The surface this binder covers is a stretch of beta strands and adjoining loops on a single-stranded DNA-binding protein from Halanaerobiales. The binder is a 72-residue miniprotein built around two helices. All structures and outcomes here come from computer prediction, and none has been tested at the bench.

Target: MLNHIVLIGRLVRDPELRYISNGTAVSNFTLAVERNYTNQQGERDVDFIRIVTWRKLAETCAHHLGKGRLVAVEGSLQISSSEKDGRTYTNPQVIANEVRFLDWPNDNNRDNRSTNNTNATNNNNNDSGNDTTDNFDIDDNFDVPF

Starting binder: NPSGEDEAYRARRRRMLRVYIRSNSRNIERKAQILREFIEEGSYDPAAMAAEDLAWSIDLLRDLEEDLAALQ

Computed backbone of the complex, before any changes:
């Protein structure tokens, strides 16, 4: 059986971190994922997709992510459903196995440091996401990769 | 006293937020109609679930509008 979903989008809110009764961490956030086509009004609709993370990943996401951050999420689709009066009600969520941070955290507080705008290369194409190719574990030893 | 790069960033962020607000507003309209339909049918448990889903989208709209206002 195969259940695999990959999404790229931006957080619309900071992640919420909670601990359930047995001490397990869970974190929730919502991704804004733009469709790649325009509707009849000439606009791209946005899907707001609920992401659930567990355990260490939940803590990592809650600690390092915030609204506006661009990420790739890899996981599985879960559609909770219930039946009442012969009707089915659905609530889709993505249970993340992996979250990749696709932009730099510099957006949080960069203007105050006057970091000399040496990363101006990321401003010349502001209608697309950042073209970062960074993999993980960069948090411990973060330097500009080039 | 932002640089031109900071203004370009804020302008892009404002454009994205406006897209998000318009799309979420269409979702709110659709969810409100679903809620009305359940109420008219007397399907009150499904109506309660639809109301929670609608409330989630309204709460998101509030956050998006606050973020947009903070960039103006």
């Amino acid at each position: 059986m195969l259940n695999h979903i990959v999404l790229i989008g931006r957080l619309v809110r900071d992640p919420e971190l909670r601990y359930i009764s047995n001490g397990t961490a869970v974190s929730n956030f919502t991704l804004a994922v733009e469709r790649n086509y325009t509707n009849q009004q000439g606009e791209r609709d946005v899907d707001f997709i609920r992401i659930v993370t567990w355990r260490k990943l939940a803590e990592t996401c809650a600690h390092h992510l915030g609204k506006g951050r661009l990420v790739a999420v890899e996981g599985s689709l879960q559609i909770s459903s219930s039946e009442k009066d012969g009707r089915t009600y659905t609530n889709p969520q993505v249970i993340a196995n992996e979250v990749r941070f696709l932009d730099w955290p510099n957006d949080n507080n960069r203007d105050n440091r006057s970091t000399n705008n040496t990363n101006a290369t990321n401003n010349n194409n502001n209608d697309s996401g950042n073209d970062t190719t960074d993999n993980f574990d960069i948090d411990d030893n973060f330097d500009v990769p080039f | 006293n932002p640089s031109g790069e900071d203004e370009a960033y804020r302008a892009r962020r404002r454009r994205m937020l406006r897209v998000y607000i318009r799309s979420n507003s269409r979702n709110i309209e659709r969810k409100a109609q679903i809620l009305r339909e359940f109420i008219e049918e007397g399907s009150y448990d499904p109506a309660a679930m639809a109301a929670e889903d609608l409330a989630w989208s309204i709460d998101l709209l509030r956050d998006l509008e606050e973020d947009l206002a903070a960039l103006q």

Each step mutates the best design so far and is judged against it.

Q: Is N24L, in the binder's first helix, a gain or a loss for binding?

A: A large predicted gain. The starting design cannot be placed on the target with any confidence, whereas this one settles with L24 against the target's F48. Trading a polar amide for a greasy side chain probably gives that aromatic ring a partner worth burying. N24L is carried forward.

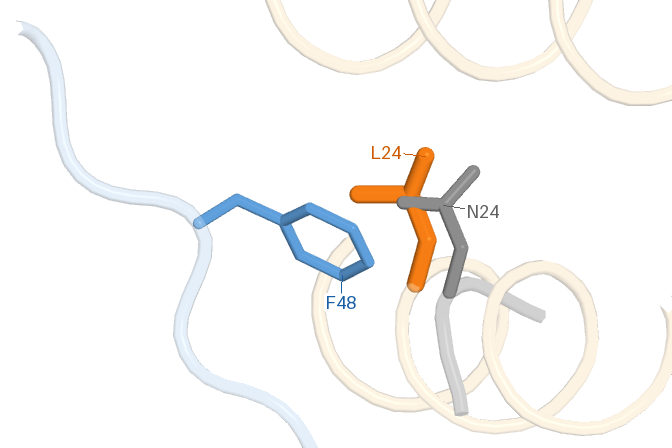
N24L beside the target's F48, with the old side chain in gray, the new one in orange and target residues in blue. Only one of the repeated predictions is pictured each time, with dashes for its possible hydrogen bonds; the text counts only contacts that most of the models share.

Q: Does D59N, in the second helix, weaken or strengthen the grip?

A: It weakens the predicted grip sharply. D59 forms a salt bridge with the target's R13, while N59 finds no lasting partner. The binder's D63 and L64 pick up contacts with the target's R13 and V12, but these don't compensate. Asparagine is nearly the same shape as aspartate, so the missing charge is the likely cause.

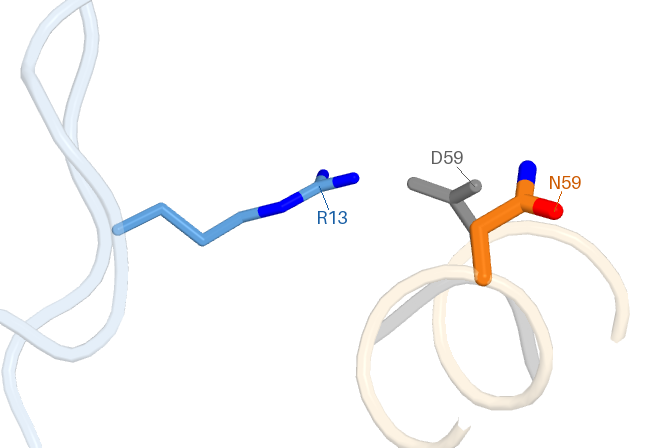
D59N with the target's R13.

Q: Suppose we swap in A50Q, in the second helix. Is that an upgrade?

A: No, it is modelled as a major downgrade. A50 rests against the target's Y89, and with glutamine there the binder no longer has a reliable placement. A spot that suits a methyl group may have no room for a long polar side chain.

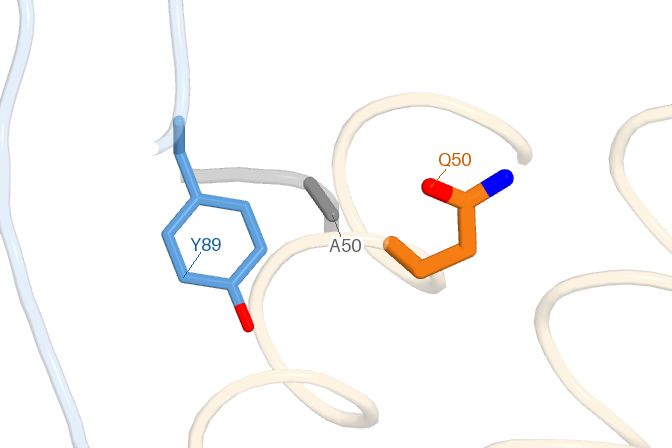
A50Q with the target's Y89.

Q: Does P46L, near the start of the second helix, raise binding?

A: It doesn't; predicted binding falls steeply. P46 lies against the target's S82, E83 and K84, and leucine trades E83 for R87. The binder's D45 also loses its backbone hydrogen bond to S82, and its M49 leaves the target's S80 and S81. Proline's rigid ring may set up this end of the helix for its neighbors.

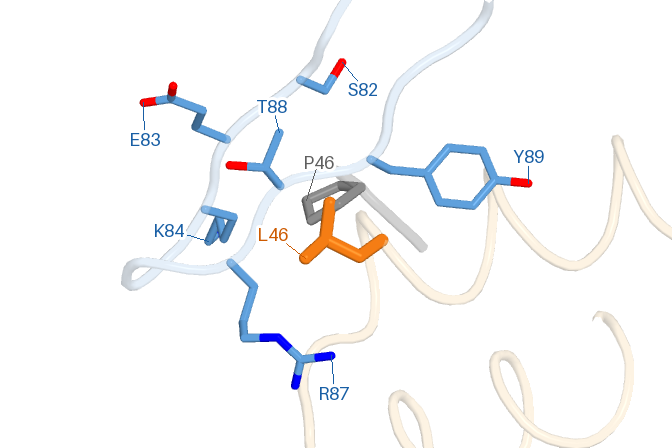
P46L with the target's S82, E83, K84 and R87 among the residues drawn.

Q: Would you call R22L, in the first helix, a gain or a loss?

A: A heavy loss, by prediction. R22 lies along the target's E43 and forms a salt bridge with it. Leucine has no charge to offer that acidic loop residue, which may be why the variant has no dependable binding position.

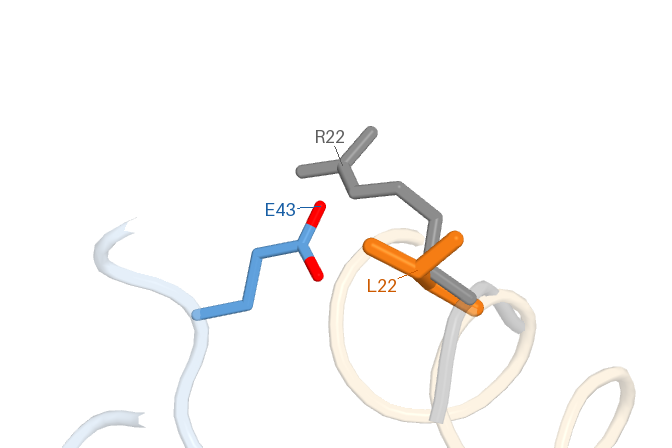
R22L with the target's E43.

Q: Is the grip weaker or stronger with D59F?

A: Much weaker, as computed. The salt bridge to the target's R13 is no longer possible, and the binder's placement becomes uncertain. Aromatic rings can stack with arginine, but here neither a ring nor an amide replaces the acid, again pointing to charge.

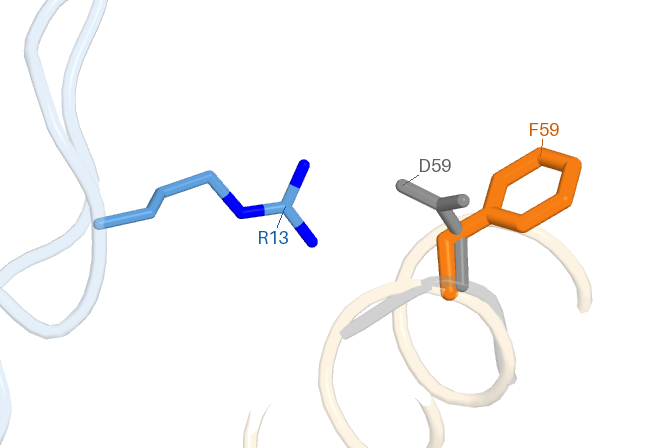
D59F, overlaid on the earlier design's pose, with the target's R13.

Q: Would F38W, in the first helix, be an upgrade?

A: No, the prediction is a large downgrade. F38 touches both R87 and Y89 on the target, while tryptophan keeps only R87. The binder's D45 loses its backbone bond to the target's S82, and P46 parts from the target's E83 and K84. The larger ring seems to pry this end of the interface loose.

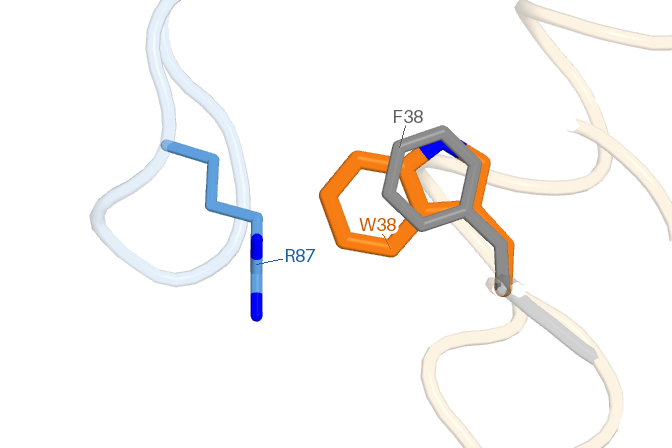
F38W with the target's R87.

Q: Does Y20W, in the first helix, raise binding?

A: It does, with a clear predicted improvement. Y20 sits on a hydrophobic patch made of the target's V12, A32, V46 and F48. Tryptophan keeps all of these, reaches the target's R10 and hydrogen-bonds to its E34, while the binder's L64 meets V12. The patch appears to have room for a broader ring, with an acid at its edge to accept the indole NH. Y20W joins N24L in the best design so far.

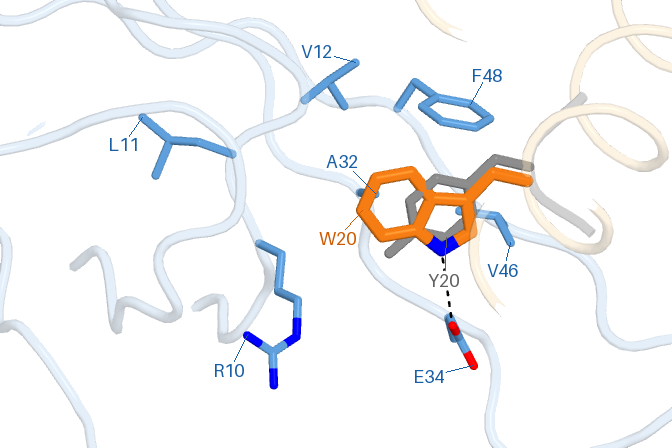
Y20W with the target's R10, V12, A32, E34, V46 and F48 among the residues drawn.

Q: Is S23M, in the first helix, a gain or a loss?

A: A large computed loss. S23 nestles against the target's D45 and V46 and hydrogen-bonds to the V46 backbone. Methionine only touches V46. The binder's W20 also loses its bond to E34, and its W56 and E41 leave the target's F48 and R87, though its S43 gains K84. A small hydroxyl probably lets the helix approach more closely.

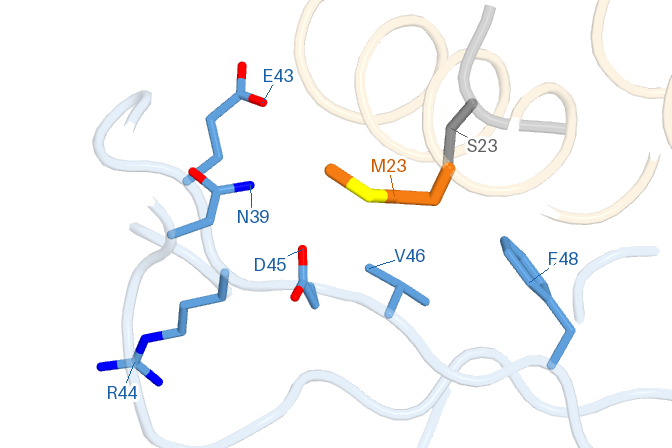
S23M with the target's D45, V46, F48 and nearby loop residues.

Q: Does A50W loosen or tighten the binder's hold?

A: It loosens the predicted hold considerably. Alanine's contact with the target's Y89 disappears, and tryptophan finds nothing steady in its place. The binder shifts, losing links to the target's S82, E83 and R87. As with glutamine, crowding is a plausible explanation.

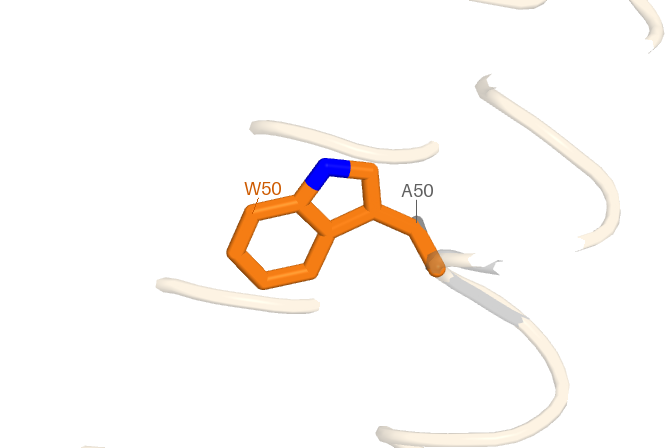
A50W, with no target residue near enough to be drawn.

Q: Suppose A50D goes in. Is that an upgrade?

A: No, a severe downgrade in the prediction. Aspartate doesn't keep the contact with the target's Y89, and the binder moves. Its I34 leaves Y89 too, and links to the target's R87 and S82 are lost. Glutamine, tryptophan and aspartate all fare badly, suggesting that this position needs to be both small and nonpolar.

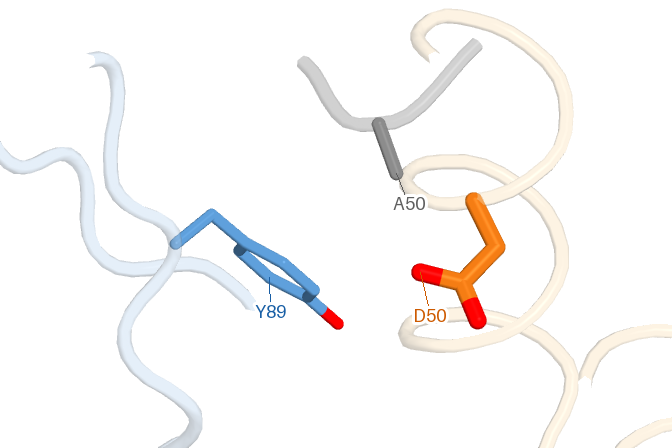
A50D with the target's Y89.

Q: Does D53W, in the second helix, raise binding?

A: It doesn't; modelled binding drops a long way. D53 forms a salt bridge with the target's R50, hydrogen-bonds to Y89, and fits against Y89 and N91. With tryptophan, no trustworthy arrangement emerges. Lost charge, added bulk or both could be responsible.

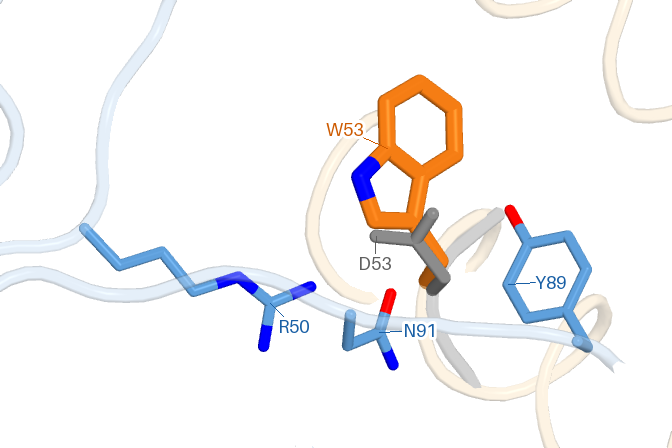
D53W, overlaid on the earlier design's pose, with the target's R50, Y89 and N91.

Q: Does M49Y, in the second helix, count as a gain or a loss?

A: A big predicted loss. M49 spreads across the target's S80, S81, S82, Y89 and N91. Tyrosine keeps Y89 and hydrogen-bonds to the target's T90 backbone, but the binder shifts and its F38 and E41 let go of the target's R87. A rigid ring probably cannot follow this surface as flexible methionine does.

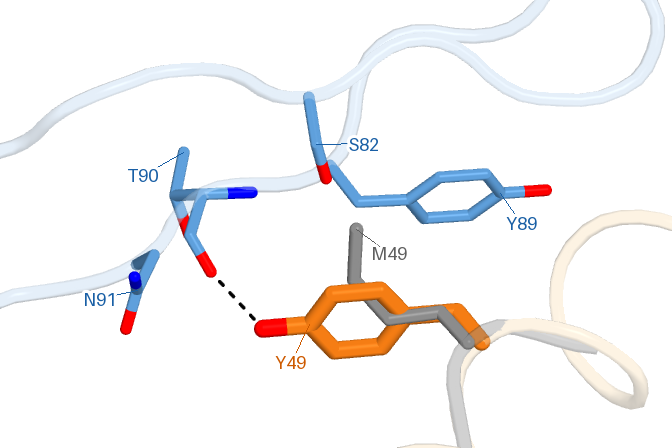
M49Y with the target's S82, Y89, T90 and N91.

Q: Does R26Y, in the first helix, weaken or strengthen the grip?

A: It weakens the computed grip. R26 forms salt bridges with the target's E43 and D45, whereas tyrosine makes no consistent contact. The binder's S23 also slips off that D45. As at position 22, the acidic loop seems to favor a positive charge.

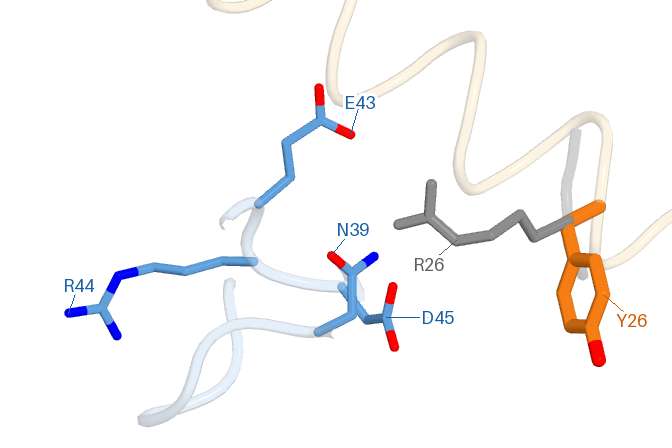
R26Y with the target's N39, E43, R44 and D45.

Q: If we swap in M49N, is that an upgrade?

A: No, a predicted downgrade, though milder than with tyrosine. Asparagine hydrogen-bonds to the target's S82 but gives up methionine's broad packing, and the binder's D53 loses touch with the target's N91. For both replacements, a new hydrogen bond appears to be poor payment for a close fit.

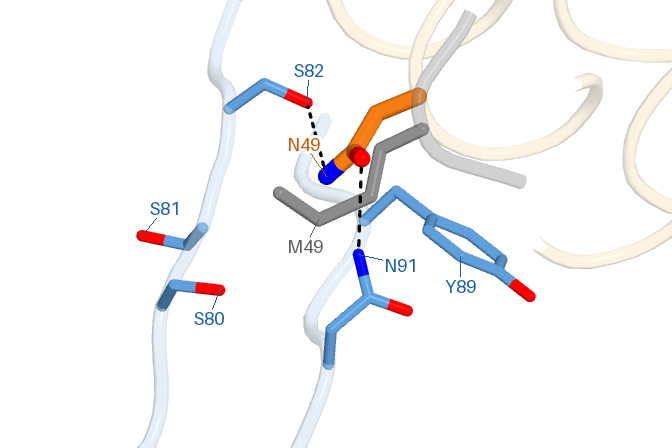
M49N with the target's S80, S81, S82, Y89 and N91.

Q: Does D67E, late in the second helix, raise binding?

A: It doesn't; predicted binding is about flat. Both acids lie against the target's K67 and form a salt bridge with it. The flexible lysine can presumably accommodate the extra length. The design keeps D67.

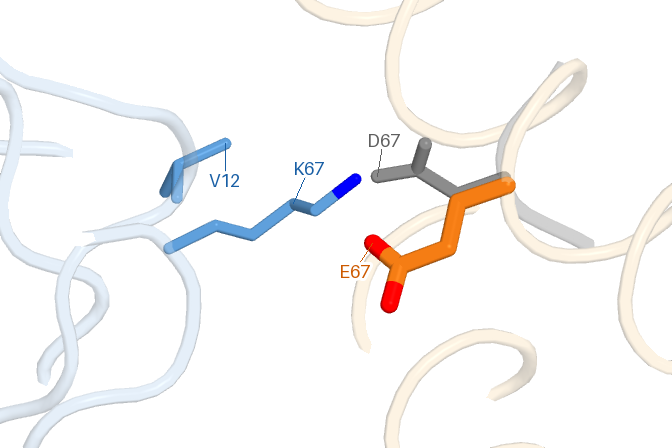
D67E with the target's V12 and K67.

Q: Is L60E, in the second helix, a gain or a loss?

A: A steep loss, as modelled. L60 contacts the target's V12, R13 and F48. Glutamate keeps V12 and R13 and hydrogen-bonds to the target's T30, but leaves F48. Contacts rearrange around it: the binder's W20 also leaves F48, S23 moves onto it, and W56 picks up the target's E16 and N28. A charge likely disrupts this hydrophobic cluster, even with an arginine nearby.

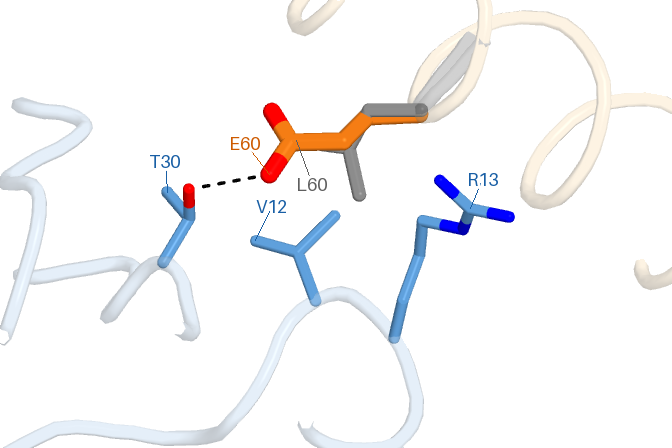
L60E with the target's V12, R13 and T30.

Q: Is the grip weakened or strengthened by E5Y, early in the first helix?

A: Neither; the predicted grip is essentially unchanged. Glutamate and tyrosine alike make no persistent contact with the target, so the position seems to lie outside the interface. E5 stays.

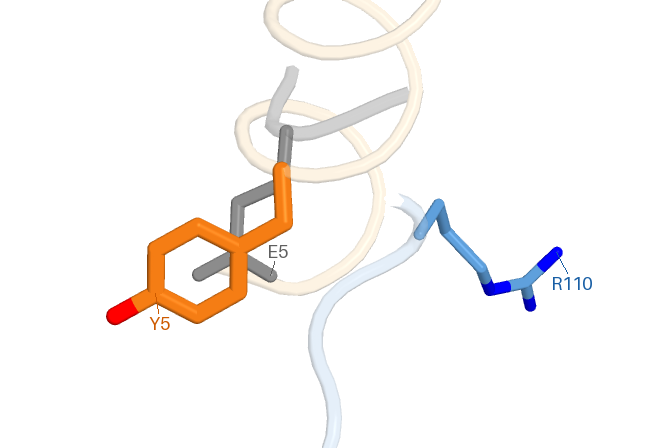
E5Y with the target's R110.

Q: Would S43A, in the loop between the binder's helices, be an upgrade?

A: No, the prediction is more of a wash. Serine only grazes the target's K84 and R87. Alanine settles against K84, while the binder's E41 stops packing against R87, and these small changes may cancel. S43 is kept.

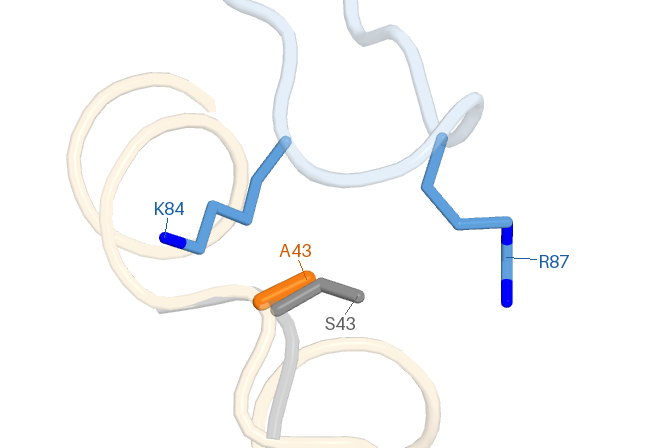
S43A with the target's K84 and R87.

The best design overall is N24L/Y20W, which has a confidently modelled interface and is predicted to bind far better than the starting design.

Final binder: NPSGEDEAYRARRRRMLRVWIRSLSRNIERKAQILREFIEEGSYDPAAMAAEDLAWSIDLLRDLEEDLAALQ

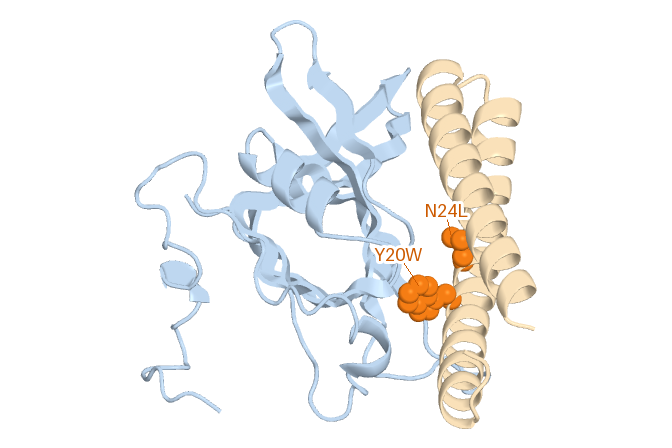
The final complex, with the target in pale blue, the binder in pale orange and the side chains changed from the start as orange spheres.

So what does this target want? The predictions favor hydrophobic cover for its patch around V12, A32, V46 and F48. The binder supplies leucines at 24 and 60 and a tryptophan at 20, which also bonds to the target's E34. Its W56 and L64 contribute contacts too, though neither is varied here.

Around that patch, the predictions favor matched charges: binder R22 and R26 for the target's E43 and D45, binder D59 for its R13, and binder D53 for its R50. Either acid serves at 67, opposite the target's K67.

Elsewhere, close fit appears to matter most. Near the target's S82 and Y89, the favored binder residues are phenylalanine at 38, proline at 46, flexible methionine at 49 and tiny alanine at 50, while serine at 23 suits the backbone of the target's V46. Positions 5 and 43 tolerate the mutations tried. The predictions argue against adding bulk at the snug positions, removing the charges at 22, 26, 53 or 59, putting a charge into the hydrophobic cluster, and trading broad packing for a lone hydrogen bond.